# Designing a minibinder for flagellar assembly protein H

The starting design is an 83-residue helical minibinder that rests its first and third helices against flagellar assembly protein H from Cyanophyceae. All structures and binding outcomes here are computational predictions, not experimental measurements.

Target: MKPHDQFAKNYLEQLLSPLGIVEISKEVSDETRQIDLFFSPNPEPNPDYLGLLGRIVLNTVLIEPYRNPPNRSEIRNCLAKLLAILAELQRQAKRENQSYNNEDNSPRLWILSPSVGITVLEGFGAKLDPDWPEGVYFLPLLYRTAIIAINQLPVTAER

Starting design: MTEEEAYNLLLNIAVAVVDGDKKEYKRLVRKFIKEDDSGMTEKEQLQYIKNYLEEDRAQMKGYMKLIGKPEEVVDENIKEFTS

Binder helix 1 lies along the target helix bearing F7, N10 and Y11. Binder helix 3 runs from target R67 to a hydrophobic patch around target L52, L53 and I150.

Each round starts from the reference, the best design so far. Changes are always to binder residues.

## Around helices 1 and 3

Problem 1. E3, in helix 1, has no steady contact, and G62, in helix 3, grazes target I150. What is the expected effect of E3Y with G62L?

Solution. Binding is likely comparable to the reference. L62 packs against target P114 and I150, while Y3 finds no partner. The added packing brings no clear benefit.

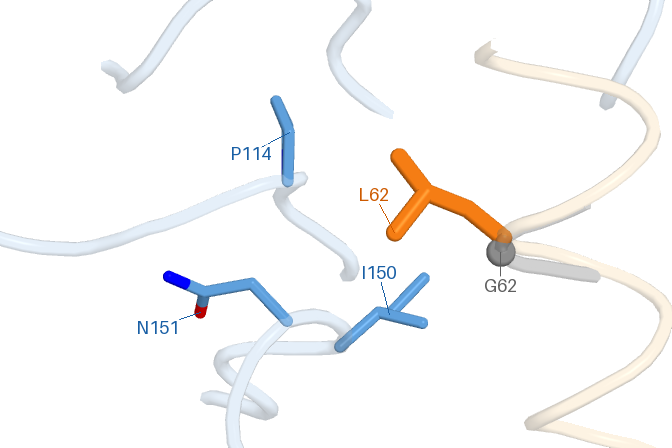
G62L beside target P114, I150 and N151, with the old side chain gray, the new orange and target residues blue. Only one of the repeated predictions is pictured each time, with dashes for its possible hydrogen bonds; only those that persist from model to model count as bonds in the text.

Problem 2. D19, in helix 1, hydrogen-bonds to target Q14, while E72, in helix 4, has no steady partner. Are D19T and E72I bad news?

Solution. They are predicted to be neither good nor bad. T19 trades the hydrogen bond for packing on target Y11, perhaps an even exchange, and I72 brushes target E158.

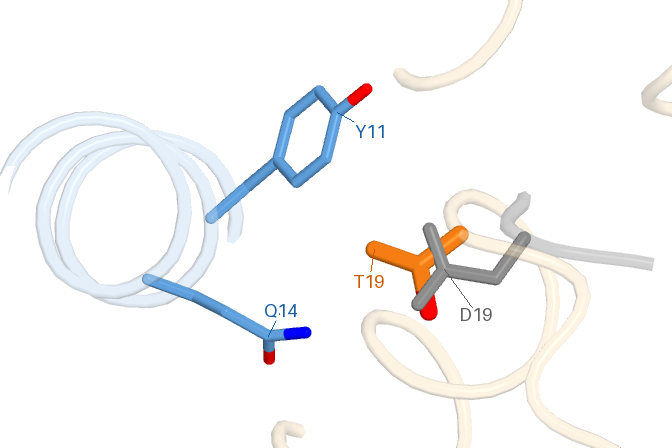
D19T with target Y11 and Q14.

Problem 3. V18 rests on target F7 and Y11. L66, in helix 3, packs against target L52 and L53 and hydrogen-bonds to them backbone to backbone. Do V18I and L66N make the binder stick better?

Solution. No, predicted binding is far worse, with no reliable pose. A polar asparagine among leucines is the likelier cause, though neither change is tested alone.

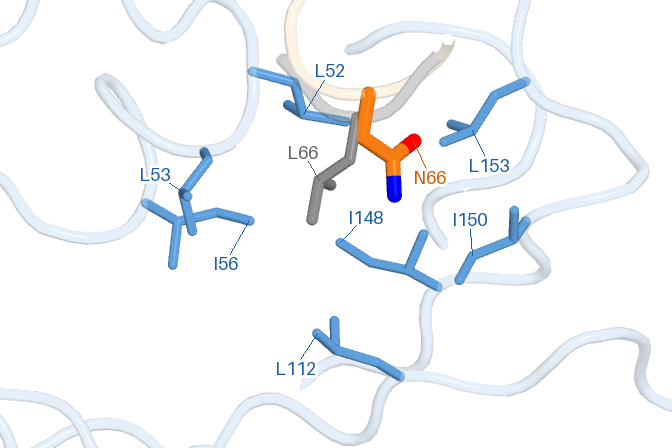
L66N, laid onto the earlier pose, near target L52, L53 and I150.

Problem 4. V15 touches target Y11. In helix 3, D56 forms a salt bridge with target R67, and Q59 grazes target F7 and R67. Do V15I, D56E and Q59E help or harm?

Solution. They help in the model, and this becomes the reference. I15 reaches target F7, N10 and Y11, E56 keeps the bridge, and E59 packs on F7 despite nearing the like-charged target D5. Fuller packing may explain the shared gain.

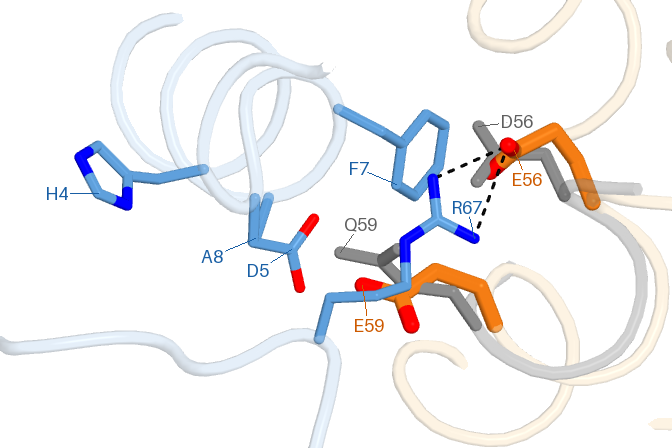
Q59E and D56E with target D5, F7 and R67.

Problem 5. Y7 touches target Q6, V18 touches target F7 and Y11, and loop residue P70 meets target T156, E158 and R159. Do Y7R, V18F and P70W do anything to binding?

Solution. Not really; the prediction is neutral. R7 loses Q6, F18 keeps Y11, and W70 keeps E158 and R159. These positions appear to tolerate bulk.

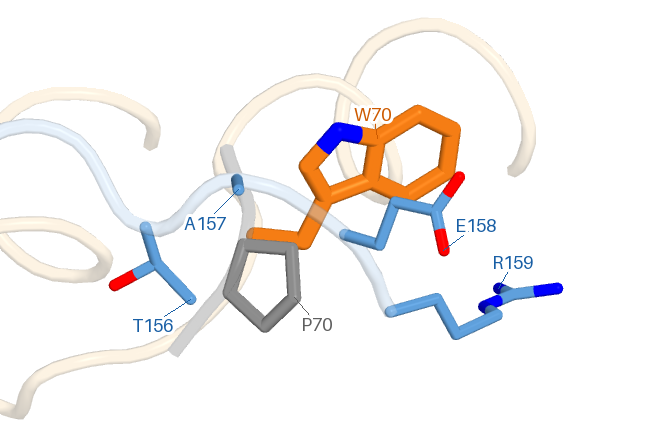
P70W with target T156, E158 and R159.

## The end of helix 3 and its surroundings

Problem 6. K65 hydrogen-bonds to the backbone of target I150, N151 and L153, and I67 packs on target L50 and L53. Should K65R and I67L be avoided?

Solution. Not necessarily; predicted binding holds. R65 still bonds to N151 and L153, and L67 also reaches target Y11 and L15. Each seems to preserve the needed chemistry, but neither is carried forward.

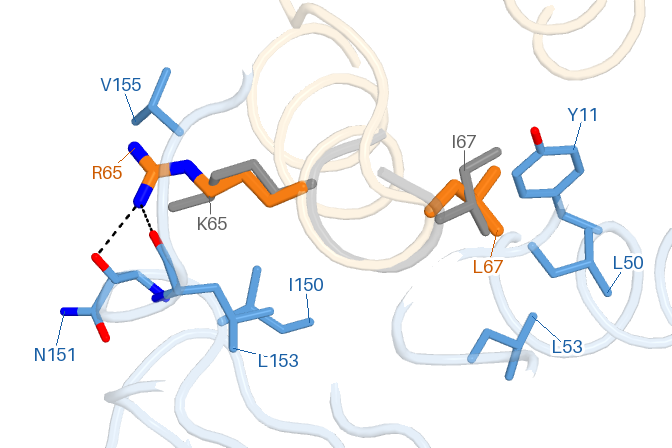
K65R and I67L with target Y11, L53, N151 and L153.

Problem 7. I15 covers target F7, N10 and Y11, and K65 grips the target backbone around N151. What is expected of I15V with K65Y?

Solution. Predicted binding is far weaker, and no trustworthy pose emerges. The starting design docks with valine at 15, so suspicion falls on tyrosine, which cannot mimic lysine's flexible, charged reach toward backbone carbonyls.

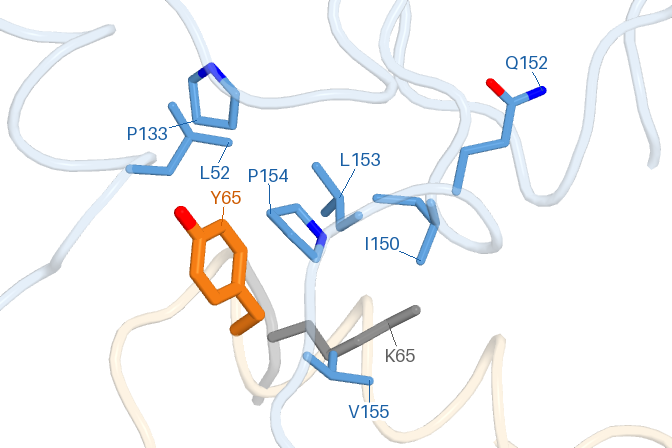
K65Y near target I150, L153 and V155.

Problem 8. Y63 nestles among target A8, Y11, L12, L112 and I150, and L66 sits against target L52, L53 and L153. Are Y63P and L66R bad news?

Solution. Yes, very bad in the prediction, which settles on no pose. Proline removes the aromatic ring and may break the helix, while arginine brings charge to a hydrophobic site. Either could suffice.

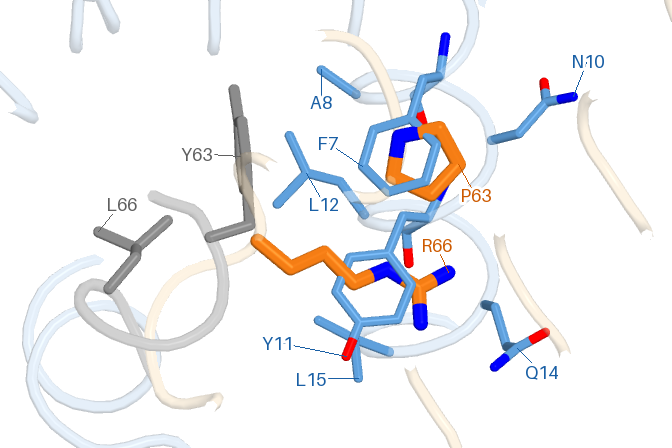
L66R and Y63P, laid onto the earlier pose, with target F7, Y11 and L12.

## The F7 face and the target's tail

Problem 9. E59 lies on target F7 near D5, E72 grazes target T156 and R159, and E76, in helix 4, pairs with R159. Do E59K, E72D and E76F make the binder stick better?

Solution. No, modelled binding worsens. K59 gains a salt bridge with D5, but F76 loses the one with R159, and D72 nears the like-charged target E158. Those costs may outweigh the gain.

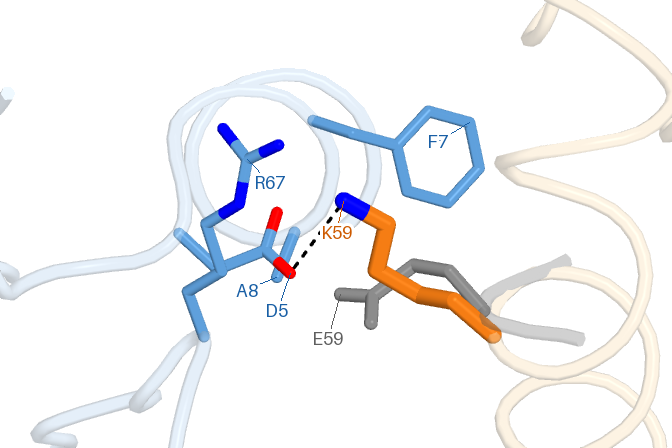
E59K with target D5, F7 and R67.

Problem 10. L11, in helix 1, packs on target Q6 and F7, while Y52, in helix 3, has no steady contact. Do L11G and Y52Q help or harm?

Solution. They are predicted to help, giving a new reference. G11 only skims F7, and Q52 has no partner. Binder N8 and N12 gain hydrogen bonds to target N10, so removing bulk may let helix 1 settle differently, though Y52Q could contribute.

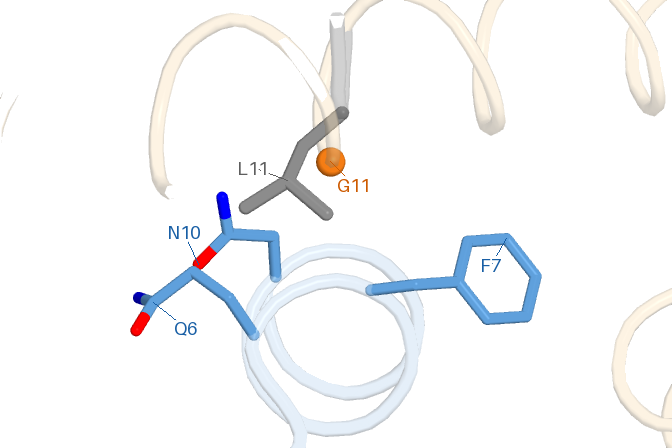
L11G with target Q6, F7 and N10.

Problem 11. E59 still sits on target F7 near D5, and E76 now lacks a steady partner. Do E59N and E76Y do anything to binding?

Solution. Yes, they weaken it in the model. N59 hydrogen-bonds to D5 but leaves F7, and Y76 finds nothing. Relieving the apparent repulsion does not seem to pay.

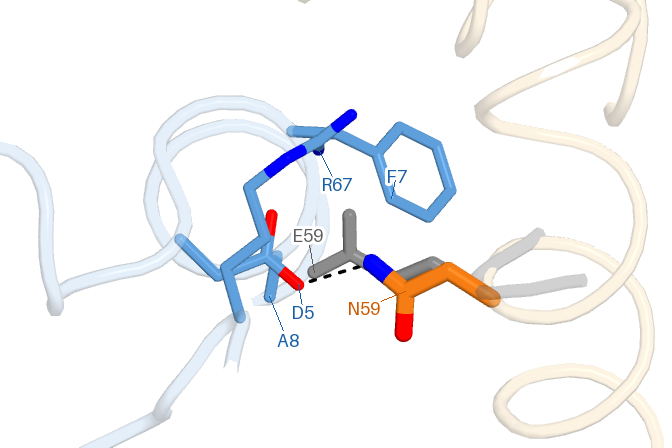
E59N with target D5, F7 and R67.

Problem 12. E59 touches target F7, and K65 bonds to the backbone of target I150 and L153. Should E59P and K65F be avoided?

Solution. Yes, expected binding drops sharply and the pose becomes unreliable. Phenylalanine's ring cannot donate those hydrogen bonds, and proline may distort helix 3.

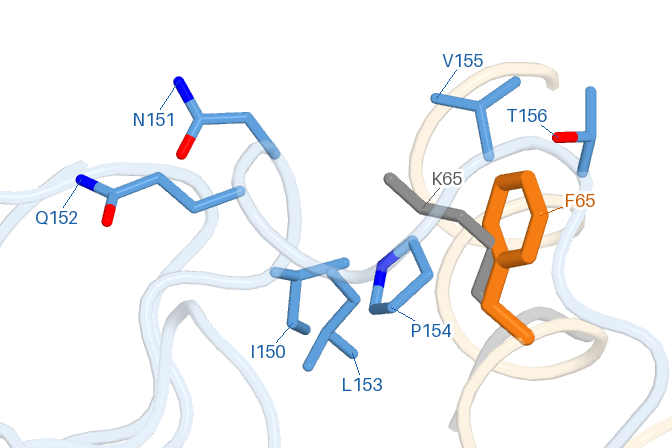
K65F near target I150, N151 and L153.

Problem 13. D19 hydrogen-bonds to target Q14, and E72 lies near target E158. What is expected of D19Q with E72D?

Solution. Binding is likely impaired. Q19 keeps the bond and D72 escapes the like charge, so the contacts do not explain the loss.

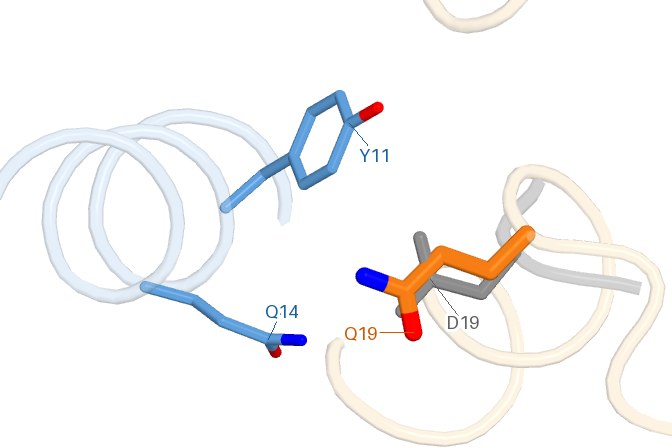
D19Q with target Y11 and Q14.

Problem 14. A14, in helix 1, touches target F7, and P70 touches target E158. Are A14I and P70D bad news?

Solution. Yes, the model expects weaker binding. I14 stays on F7, and D70 gains a salt bridge with target R159 and a backbone bond to E158. Binder Y63 loses F7, however, hinting at crowding by isoleucine.

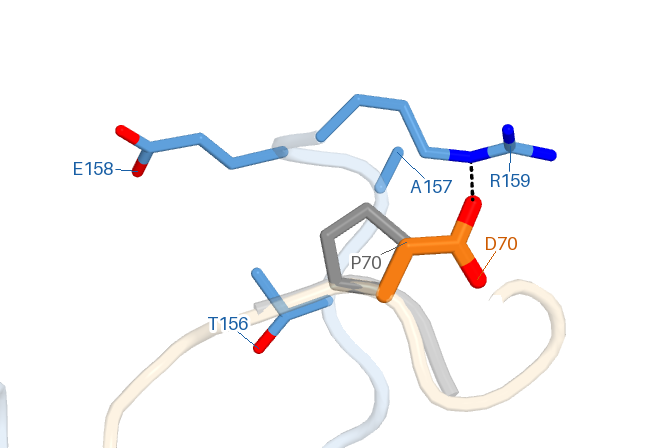
P70D with target A157, E158 and R159.

## The leucine patch and neighboring positions

Problem 15. E3 grazes target M1, and L66 packs on target L52, L53 and L153. Do E3V and L66I make the binder stick better?

Solution. No, predicted binding declines. V3 still grazes M1. I66 keeps the backbone bonds and L53 but trades packing on L52 and L153 for target I150, suggesting that shape matters alongside hydrophobicity.

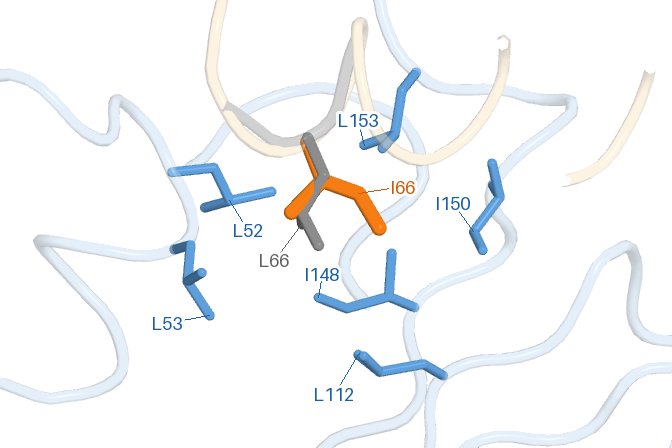
L66I with target L52, L53, I150 and L153.

Problem 16. E59 rests on target F7, M64 in helix 3 on target Y11, and P70 on target E158. Do E59H, M64R and P70H help or harm?

Solution. They harm computed binding. H59 keeps F7 and H70 bonds to the E158 backbone, but R64 abandons Y11. Losing that hydrophobic contact may contribute, as may losing the acid at 59.

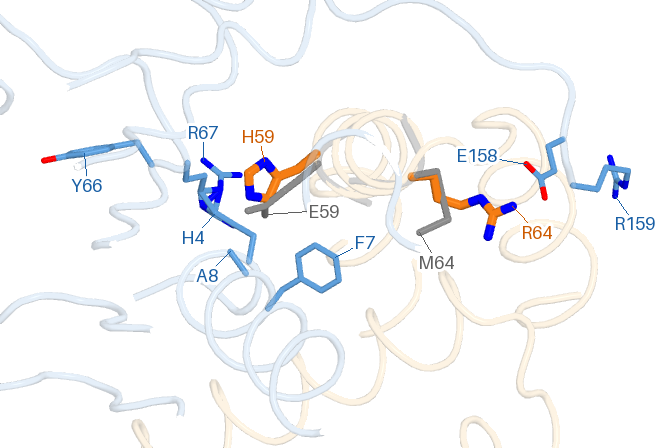
E59H and M64R with target F7, R67, E158 and R159.

Problem 17. I15 covers target F7, N10 and Y11, K65 bonds to target I150 and L153, and L66 meets target L52 and L53. Do I15L, K65D and L66F do anything to binding?

Solution. Yes, they greatly weaken it in the model, leaving no dependable pose. Aspartate probably repels the backbone carbonyls, and phenylalanine may overfill leucine's site.

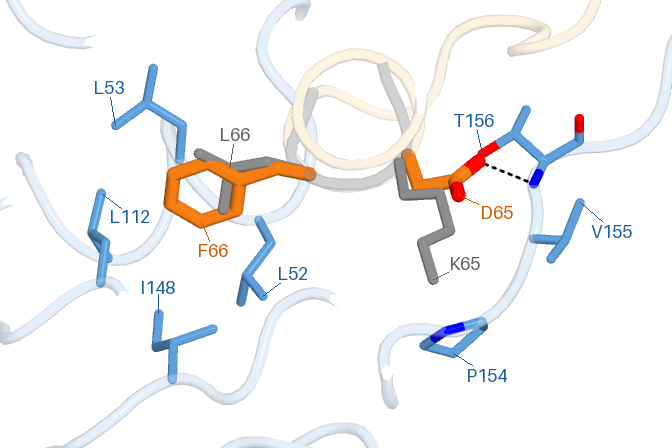
L66F and K65D near target L52, L53 and V155.

Problem 18. K22, in helix 2, has no steady contact, and loop residue K69 brushes target T156. Should K22L and K69L be avoided?

Solution. No, they boost predicted binding and are kept. L22 remains without a partner and L69 still brushes T156, so the contacts leave this gain unexplained.

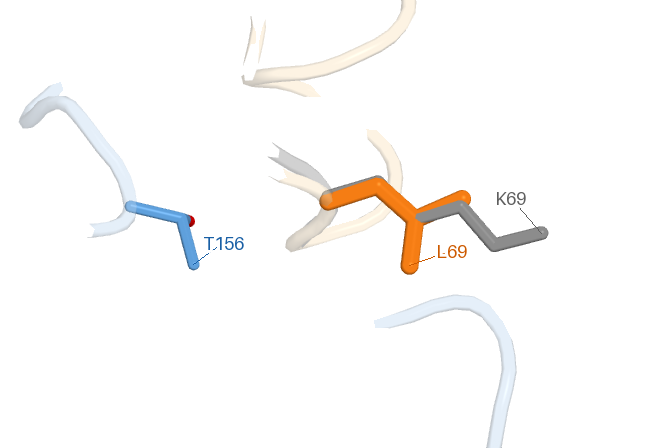
K69L beside target T156.

## What the target wants

The best design combines L11G, V15I, K22L, Y52Q, D56E, Q59E and K69L, and is predicted to bind far better than the start.

Final design: MTEEEAYNLLGNIAIAVVDGDLKEYKRLVRKFIKEDDSGMTEKEQLQYIKNQLEEERAEMKGYMKLIGLPEEVVDENIKEFTS

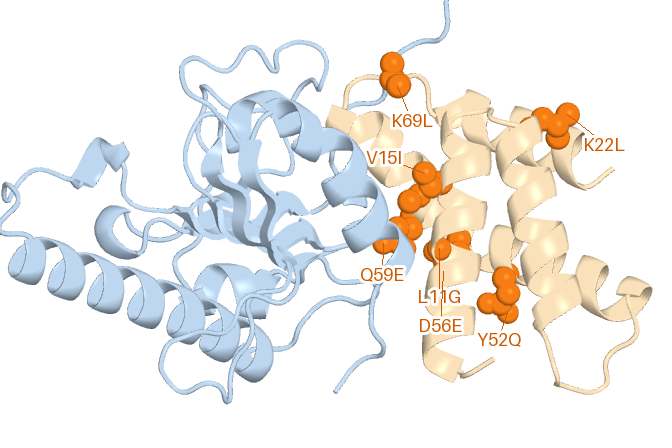
The final complex, target pale blue and binder pale orange, with changed side chains as orange spheres.

The predictions favor hydrophobic cover for target F7 and Y11, supplied by binder A14, I15, V18, M60, Y63 and M64. They favor a long, positive hydrogen-bond donor at 65, lysine or arginine, then leucine at 66 and isoleucine or leucine at 67 against the target's leucine patch. The best design also has glutamates at 56 and 59 paired with target R67, asparagines at 8 and 12 bonded to target N10, and glycine at 11.

Although changes always come in groups, the predictions argue against aromatic or acidic residues at 65, replacing L66 or E59, and proline within helix 3. Extra contacts with the target's tail around E158 bring no dependable predicted gain.